# A nanobody on the helices of tubulin-specific chaperone A

The surface this nanobody covers is helical and rich in charged side chains, with a tyrosine and a methionine among them. It belongs to tubulin-specific chaperone A from Carpediemonas membranifera. Every structure and binding outcome described here comes from computation, not experiment.

Target sequence: MEKQLKIKLGVVKRTTKDVYSYHKEVEEETAKLPSFTDEFKIKQQKESIAESKLMVRDSKKRLGTALAELKAMVSDNIAVETSEDGAEVKKAIKEAEEAIAME

Starting nanobody: QVQLQESGGGSVQAGGSLKLSCAASGRTSKFREMGWFRQAPGQDREFVATIDRDGDTEYADSVKGRFTISRDNAKNTGYLQMNSLKPEDTAVYYCAASSFLAGGIVEGYDYWGQGTQVTVSS

Residues are numbered sequentially along each chain, without an antibody numbering scheme. Each trial mutates the baseline, the best design so far, and is compared with it. All mutations are in the binder's loops, CDR1, CDR2 and CDR3.

## The contacts around target Asp18 and Glu51

The first trial changes leucine 101 to lysine in CDR3. The leucine packs against target Arg14, Lys17 and Asp18, and its backbone hydrogen-bonds to Asp18. The mutation is predicted to weaken binding. No reliable pose emerges, so the new contacts are unknown, but a positive charge plausibly sits poorly beside the target's arginine and lysine.

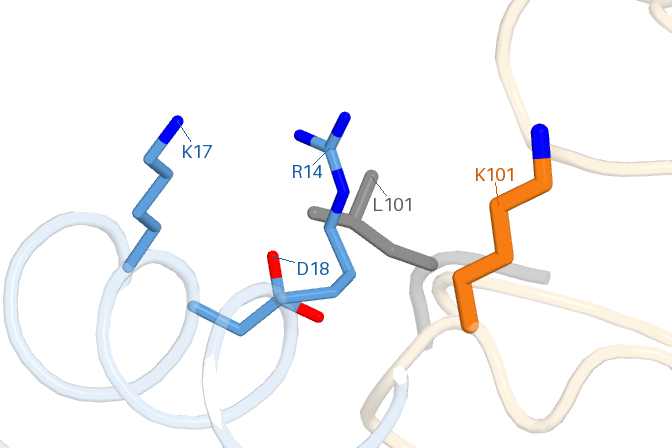
Leucine 101 to lysine beside Arg14, Lys17 and Asp18, with the old side chain gray, the new one orange and target residues blue. These views use one predicted model apiece and draw its polar contacts as dashes; only those that persist from model to model count as bonds in the text.

In CDR1, threonine 28 to valine replaces a residue that only grazes target Glu51. Judged against the baseline, the variant's predicted hold is neither firmer nor looser. Valine grazes the same glutamate, suggesting that the threonine hydroxyl contributes little. Threonine stays.

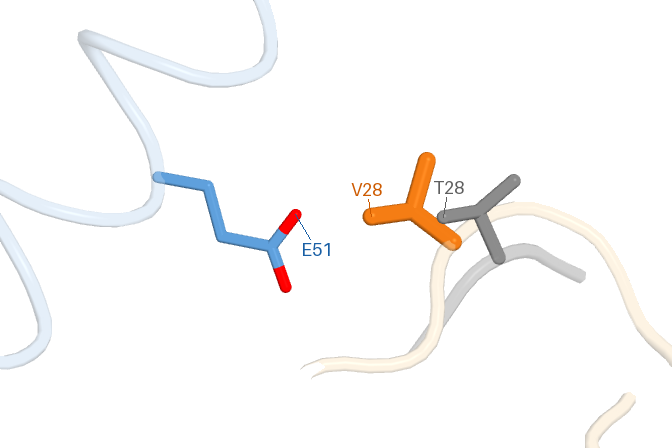
Threonine 28 to valine near target Glu51.

The next trial pairs arginine 32 to glutamine in CDR1 with glycine 108 to alanine in CDR3. The arginine forms a salt bridge with target Asp18, hydrogen-bonds to Ser21 and packs on Ser21 and Tyr22; the glycine has no steady contact. Predicted affinity turns out higher, and both mutations enter the baseline. Gln32 hydrogen-bonds to target Asp18 and Ser21 and packs on Tyr22, while Ala108 stays off the target. A neutral amide may suit a spot so near target Lys17, although this trial cannot divide the credit.

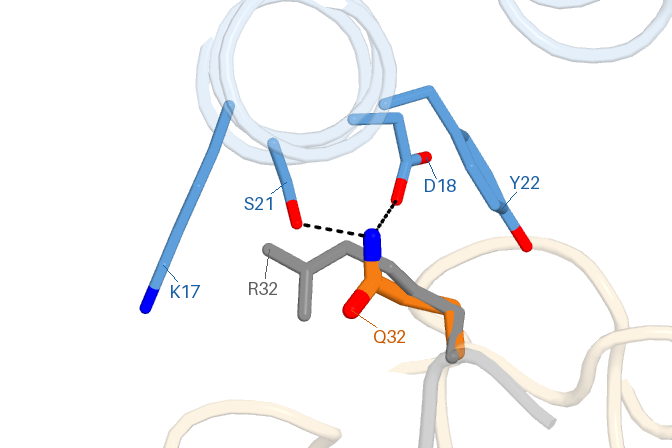
Arginine 32 to glutamine among target Lys17, Asp18, Ser21 and Tyr22.

Glutamine 32 to lysine then exchanges that amide, bonded to target Asp18 and Ser21, for an amine. In the model, this appears to compromise binding. Lysine keeps the Ser21 bond and Tyr22 packing but misses Asp18. Binder Asp110 gains a salt bridge with target Arg62, yet binder Asp52 and Asp56 both lose theirs with Lys17. The added positive charge may disturb this polar network.

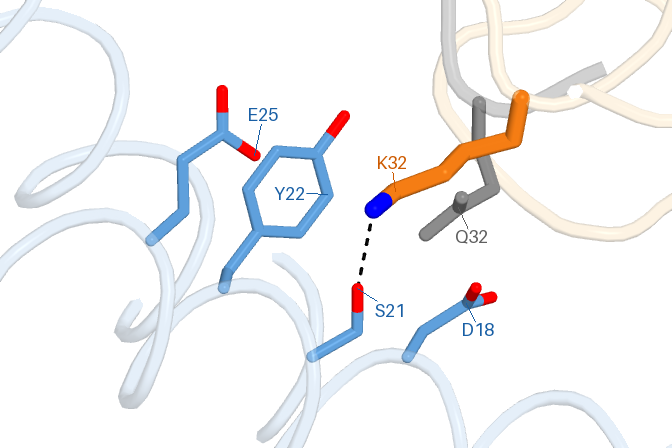
Glutamine 32 to lysine with target Asp18, Ser21, Tyr22 and Glu25.

## CDR2 and the charges at target Lys17 and Glu25

Aspartate 56 to serine in CDR2 comes with glycine 103 to serine in CDR3. The aspartate pairs with target Lys17, and the glycine brushes Arg14. The predicted affinity trails that of the baseline. Ser56 makes no lasting contact, binder Asp52 also lets go of Lys17, and Ser103 still only brushes Arg14. Lost charge pairing is the likeliest cause, though neither mutation is tested alone.

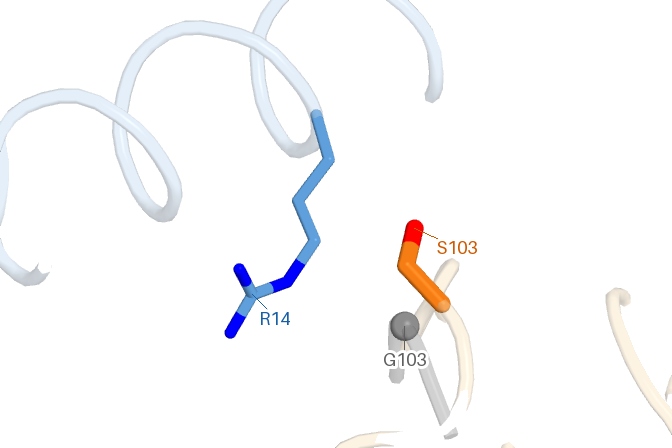
Glycine 103 to serine near target Arg14.

Another trial combines phenylalanine 31 to tyrosine in CDR1 with arginine 53 to asparagine in CDR2. The phenylalanine lightly touches target Tyr22, and the arginine forms a salt bridge with Glu25. The variant's modelled engagement with the target fades sharply. Tyr31 remains marginal, while the shorter, neutral Asn53 has no stable partner. Binder Lys30 loses packing on target Tyr22 and Ser52, and binder Gln32 loses its bond to Asp18. The missing salt bridge probably matters, but the tyrosine may share responsibility.

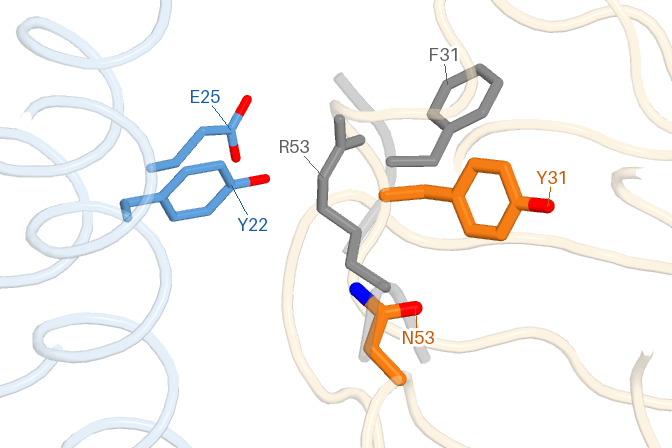
Phenylalanine 31 to tyrosine and arginine 53 to asparagine, with target Tyr22 and Glu25.

## Loop residues set back from the target

Phenylalanine 31 to leucine alters only the residue that skims target Tyr22. It is predicted to improve binding greatly and joins the baseline. Leu31 itself has no steady target contact. Binder Arg53 gains a hydrogen bond to target Ser21, while binder Lys30 and Gln32 give up some packing. These shifts hardly explain so large a gain; leucine may help the loop settle into a better shape.

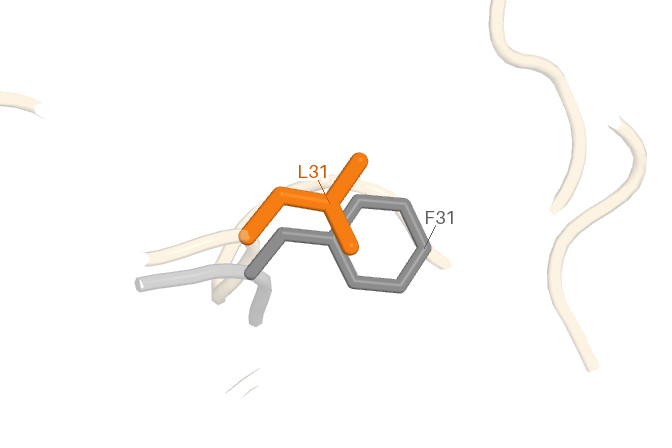
Phenylalanine 31 to leucine, with no target residue close enough to draw.

In CDR3, tyrosine 109 to tryptophan enlarges an aromatic residue that has no regular contact with the target. Against the baseline, the variant's computed hold is firmer, and the mutation is carried forward. Tryptophan also stays clear of the target, so the contacts offer no explanation. Better support for the loop is one possibility.

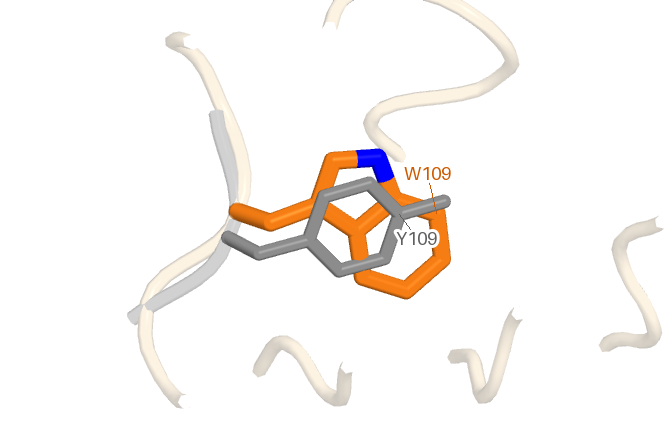
Tyrosine 109 to tryptophan, with no target residue within drawing range.

## CDR3 across the helices

Phenylalanine 100 to proline replaces a ring that packs against target Asp18, Tyr22, Met55, Asp58, Ser59 and Arg62. Predicted affinity following the mutation is much lower. Proline merely grazes Asp18, Tyr22 and Arg62. In CDR1, Lys30 loses its contacts with target Tyr22 and Gln32 its bond to Asp18. Proline is probably too small to span this surface, and its constrained backbone may also distort the loop.

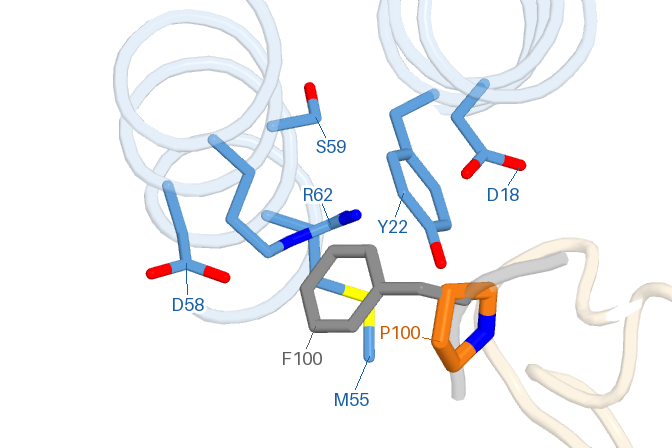
Phenylalanine 100 to proline with target Asp18, Tyr22, Met55, Asp58, Ser59 and Arg62.

Leucine 31 to isoleucine is tried with isoleucine 105 to glycine. The leucine lies off the target, while Ile105, in CDR3, lightly touches target Ile7, Val11 and Arg14. By the calculation, the pair appears to compromise binding. Neither new residue holds a target contact. Glycine may give up a little nonpolar cover or loosen CDR3, or isoleucine's branching may fit CDR1 less well; the trial cannot separate these effects.

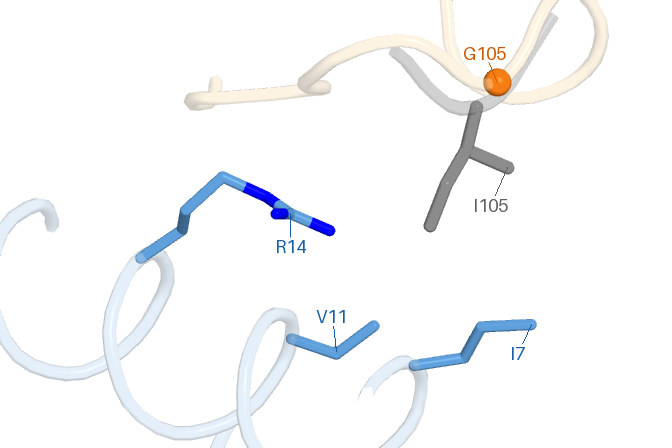
Isoleucine 105 to glycine near target Ile7, Val11 and Arg14.

Leucine 101 to alanine with glycine 103 to tyrosine moves bulk along CDR3. The leucine rests on target Arg14, Lys17 and Asp18, and the glycine just reaches Arg14. The expected affinity falls far short of the baseline's. Ala101 keeps the backbone bond to Asp18 but packs on Arg14 and Thr15, while Tyr103 covers target Ile7, Gly10, Val11 and Arg14. Binder Gln32 trades its Asp18 bond for contacts with Tyr22, and binder Lys30 loses its bonds to target Ser48. The new packing seems to come at the expense of the established fit, and either mutation could be responsible.

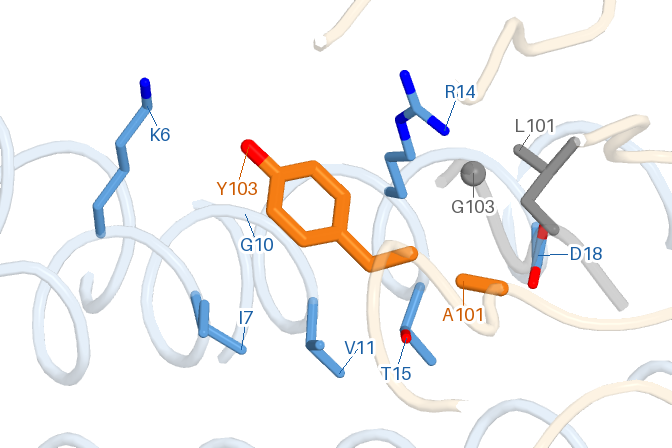
Leucine 101 to alanine and glycine 103 to tyrosine, with target residues including Ile7, Val11, Arg14, Thr15 and Asp18.

## CDR1 and CDR3 around target Tyr22 and Arg14

Glutamine 32 to arginine is combined with serine 98 to glycine in CDR3. The glutamine hydrogen-bonds to target Asp18 and Ser21; the serine has no steady contact. The variant's modelled engagement likely fades. Arg32 forms a salt bridge with Asp18 and keeps the Ser21 bond, but lies close to the like charge of target Lys17. Binder Arg53 loses its Ser21 bond and binder Lys30 its packing on Tyr22, while Gly98 stays off the target. Repulsion may outweigh the salt bridge.

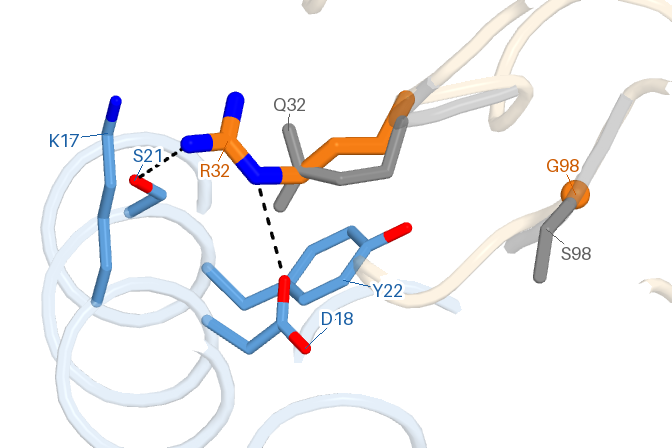
Glutamine 32 to arginine and serine 98 to glycine, with target Lys17, Asp18, Ser21 and Tyr22.

Serine 99 to lysine concerns a CDR3 residue whose backbone hydrogen-bonds to target Tyr22. It has essentially no predicted effect on binding, and serine stays. Lysine makes the same bond, which presumably survives because it does not involve the binder's side chain.

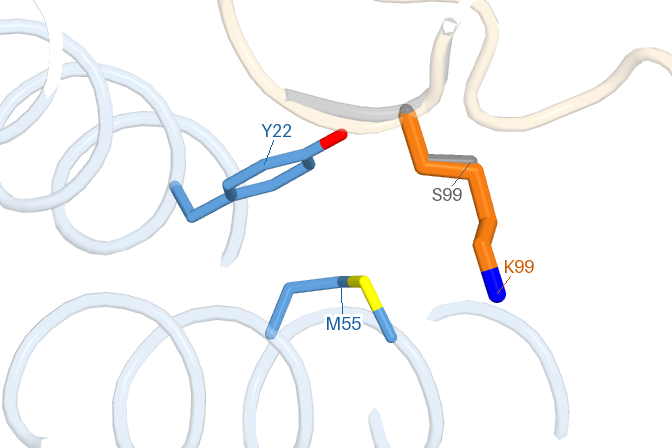
Serine 99 to lysine near target Tyr22 and Met55.

Leucine 101 to tryptophan puts a large ring where leucine meets target Arg14, Lys17 and Asp18. Judged against the baseline, the predicted hold is far looser. Tryptophan retains the backbone bond but packs on target Val11 and Arg14, and neither it nor binder Phe100 now packs on Asp18. Together with the lysine and alanine variants, this suggests a site suited to a medium-sized, uncharged side chain.

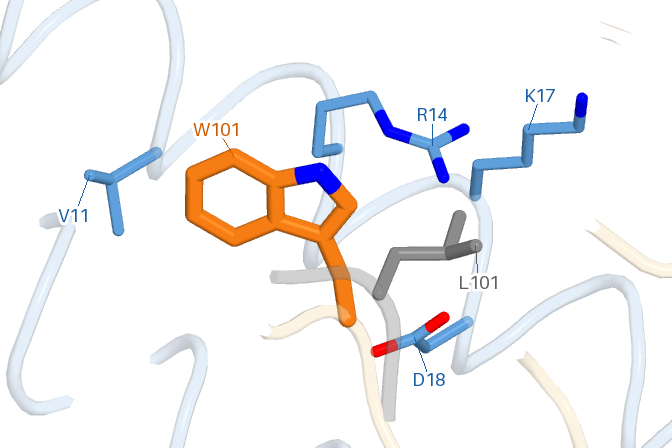
Leucine 101 to tryptophan with target Val11, Arg14, Lys17 and Asp18.

Glutamine 32 to arginine is now tried alone, again replacing the amide bonded to target Asp18 and Ser21. Computed affinity turns out much lower. Arginine pairs with Asp18 but again approaches target Lys17, and the same contacts of binder Lys30 and Arg53 disappear. This isolates the preference for glutamine and, like the lysine variant, points to positive charge as the problem. The milder loss alongside Gly98 has no evident explanation in the contacts.

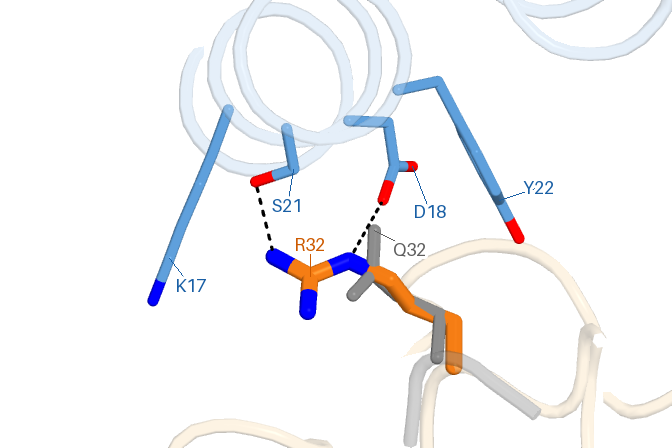
Glutamine 32 to arginine beside target Lys17, Asp18, Ser21 and Tyr22.

Isoleucine 105 to leucine reshapes the side chain that skims target Ile7, Val11 and Arg14. In the model, the mutation appears neutral, so isoleucine stays. Leucine packs on Ile7, suggesting that either nonpolar shape serves at this edge.

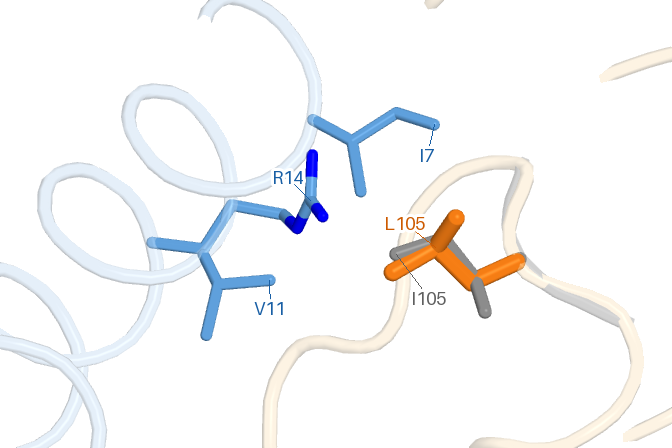
Isoleucine 105 to leucine near target Ile7, Val11 and Arg14.

## What the target wants from a binder

The best design carries phenylalanine 31 to leucine, arginine 32 to glutamine, glycine 108 to alanine and tyrosine 109 to tryptophan. It is predicted to bind far better than the starting nanobody, with a confidently modelled interface.

Final nanobody: QVQLQESGGGSVQAGGSLKLSCAASGRTSKLQEMGWFRQAPGQDREFVATIDRDGDTEYADSVKGRFTISRDNAKNTGYLQMNSLKPEDTAVYYCAASSFLAGGIVEAWDYWGQGTQVTVSS

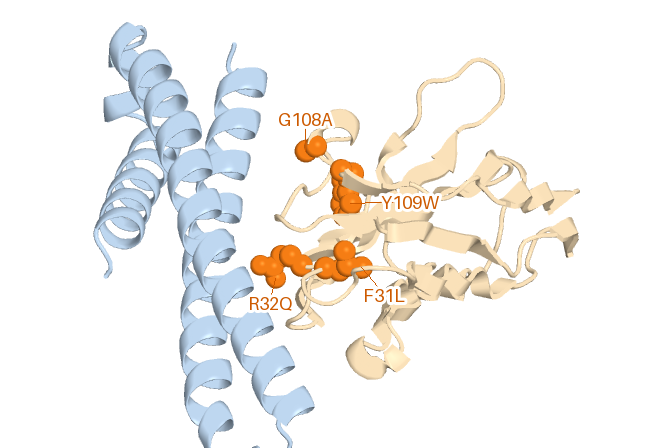
The final complex, with the target pale blue, the binder pale orange and the side chains that differ from the start as orange spheres.

The predictions favor two hydrophobic anchors in the binder's CDR3: a broad ring at Phe100, spanning target Tyr22, Met55 and their neighbors, and a medium aliphatic chain at Leu101, against target Arg14, Lys17 and Asp18. In CDR1 they favor neutral Gln32, hydrogen-bonded to target Asp18 and Ser21.

Complementary charges surround this center. Binder Asp52 and Asp56 pair with target Lys17, and binder Arg53 with Glu25. Binder Lys30 reaches target Glu25 and Glu29, and binder Arg27 meets Glu51, though neither is tested by mutation. Behind the interface, the predictions prefer binder Leu31 and Trp109, while positions 28, 99 and 105 each tolerate a substitution.

The predictions argue against positive charge at binder positions 32 and 101, proline at 100 and tryptophan at 101, and more tentatively against removing CDR2's charges. On this surface, a new salt bridge or extra packing seems worthwhile only if the neighboring contacts survive.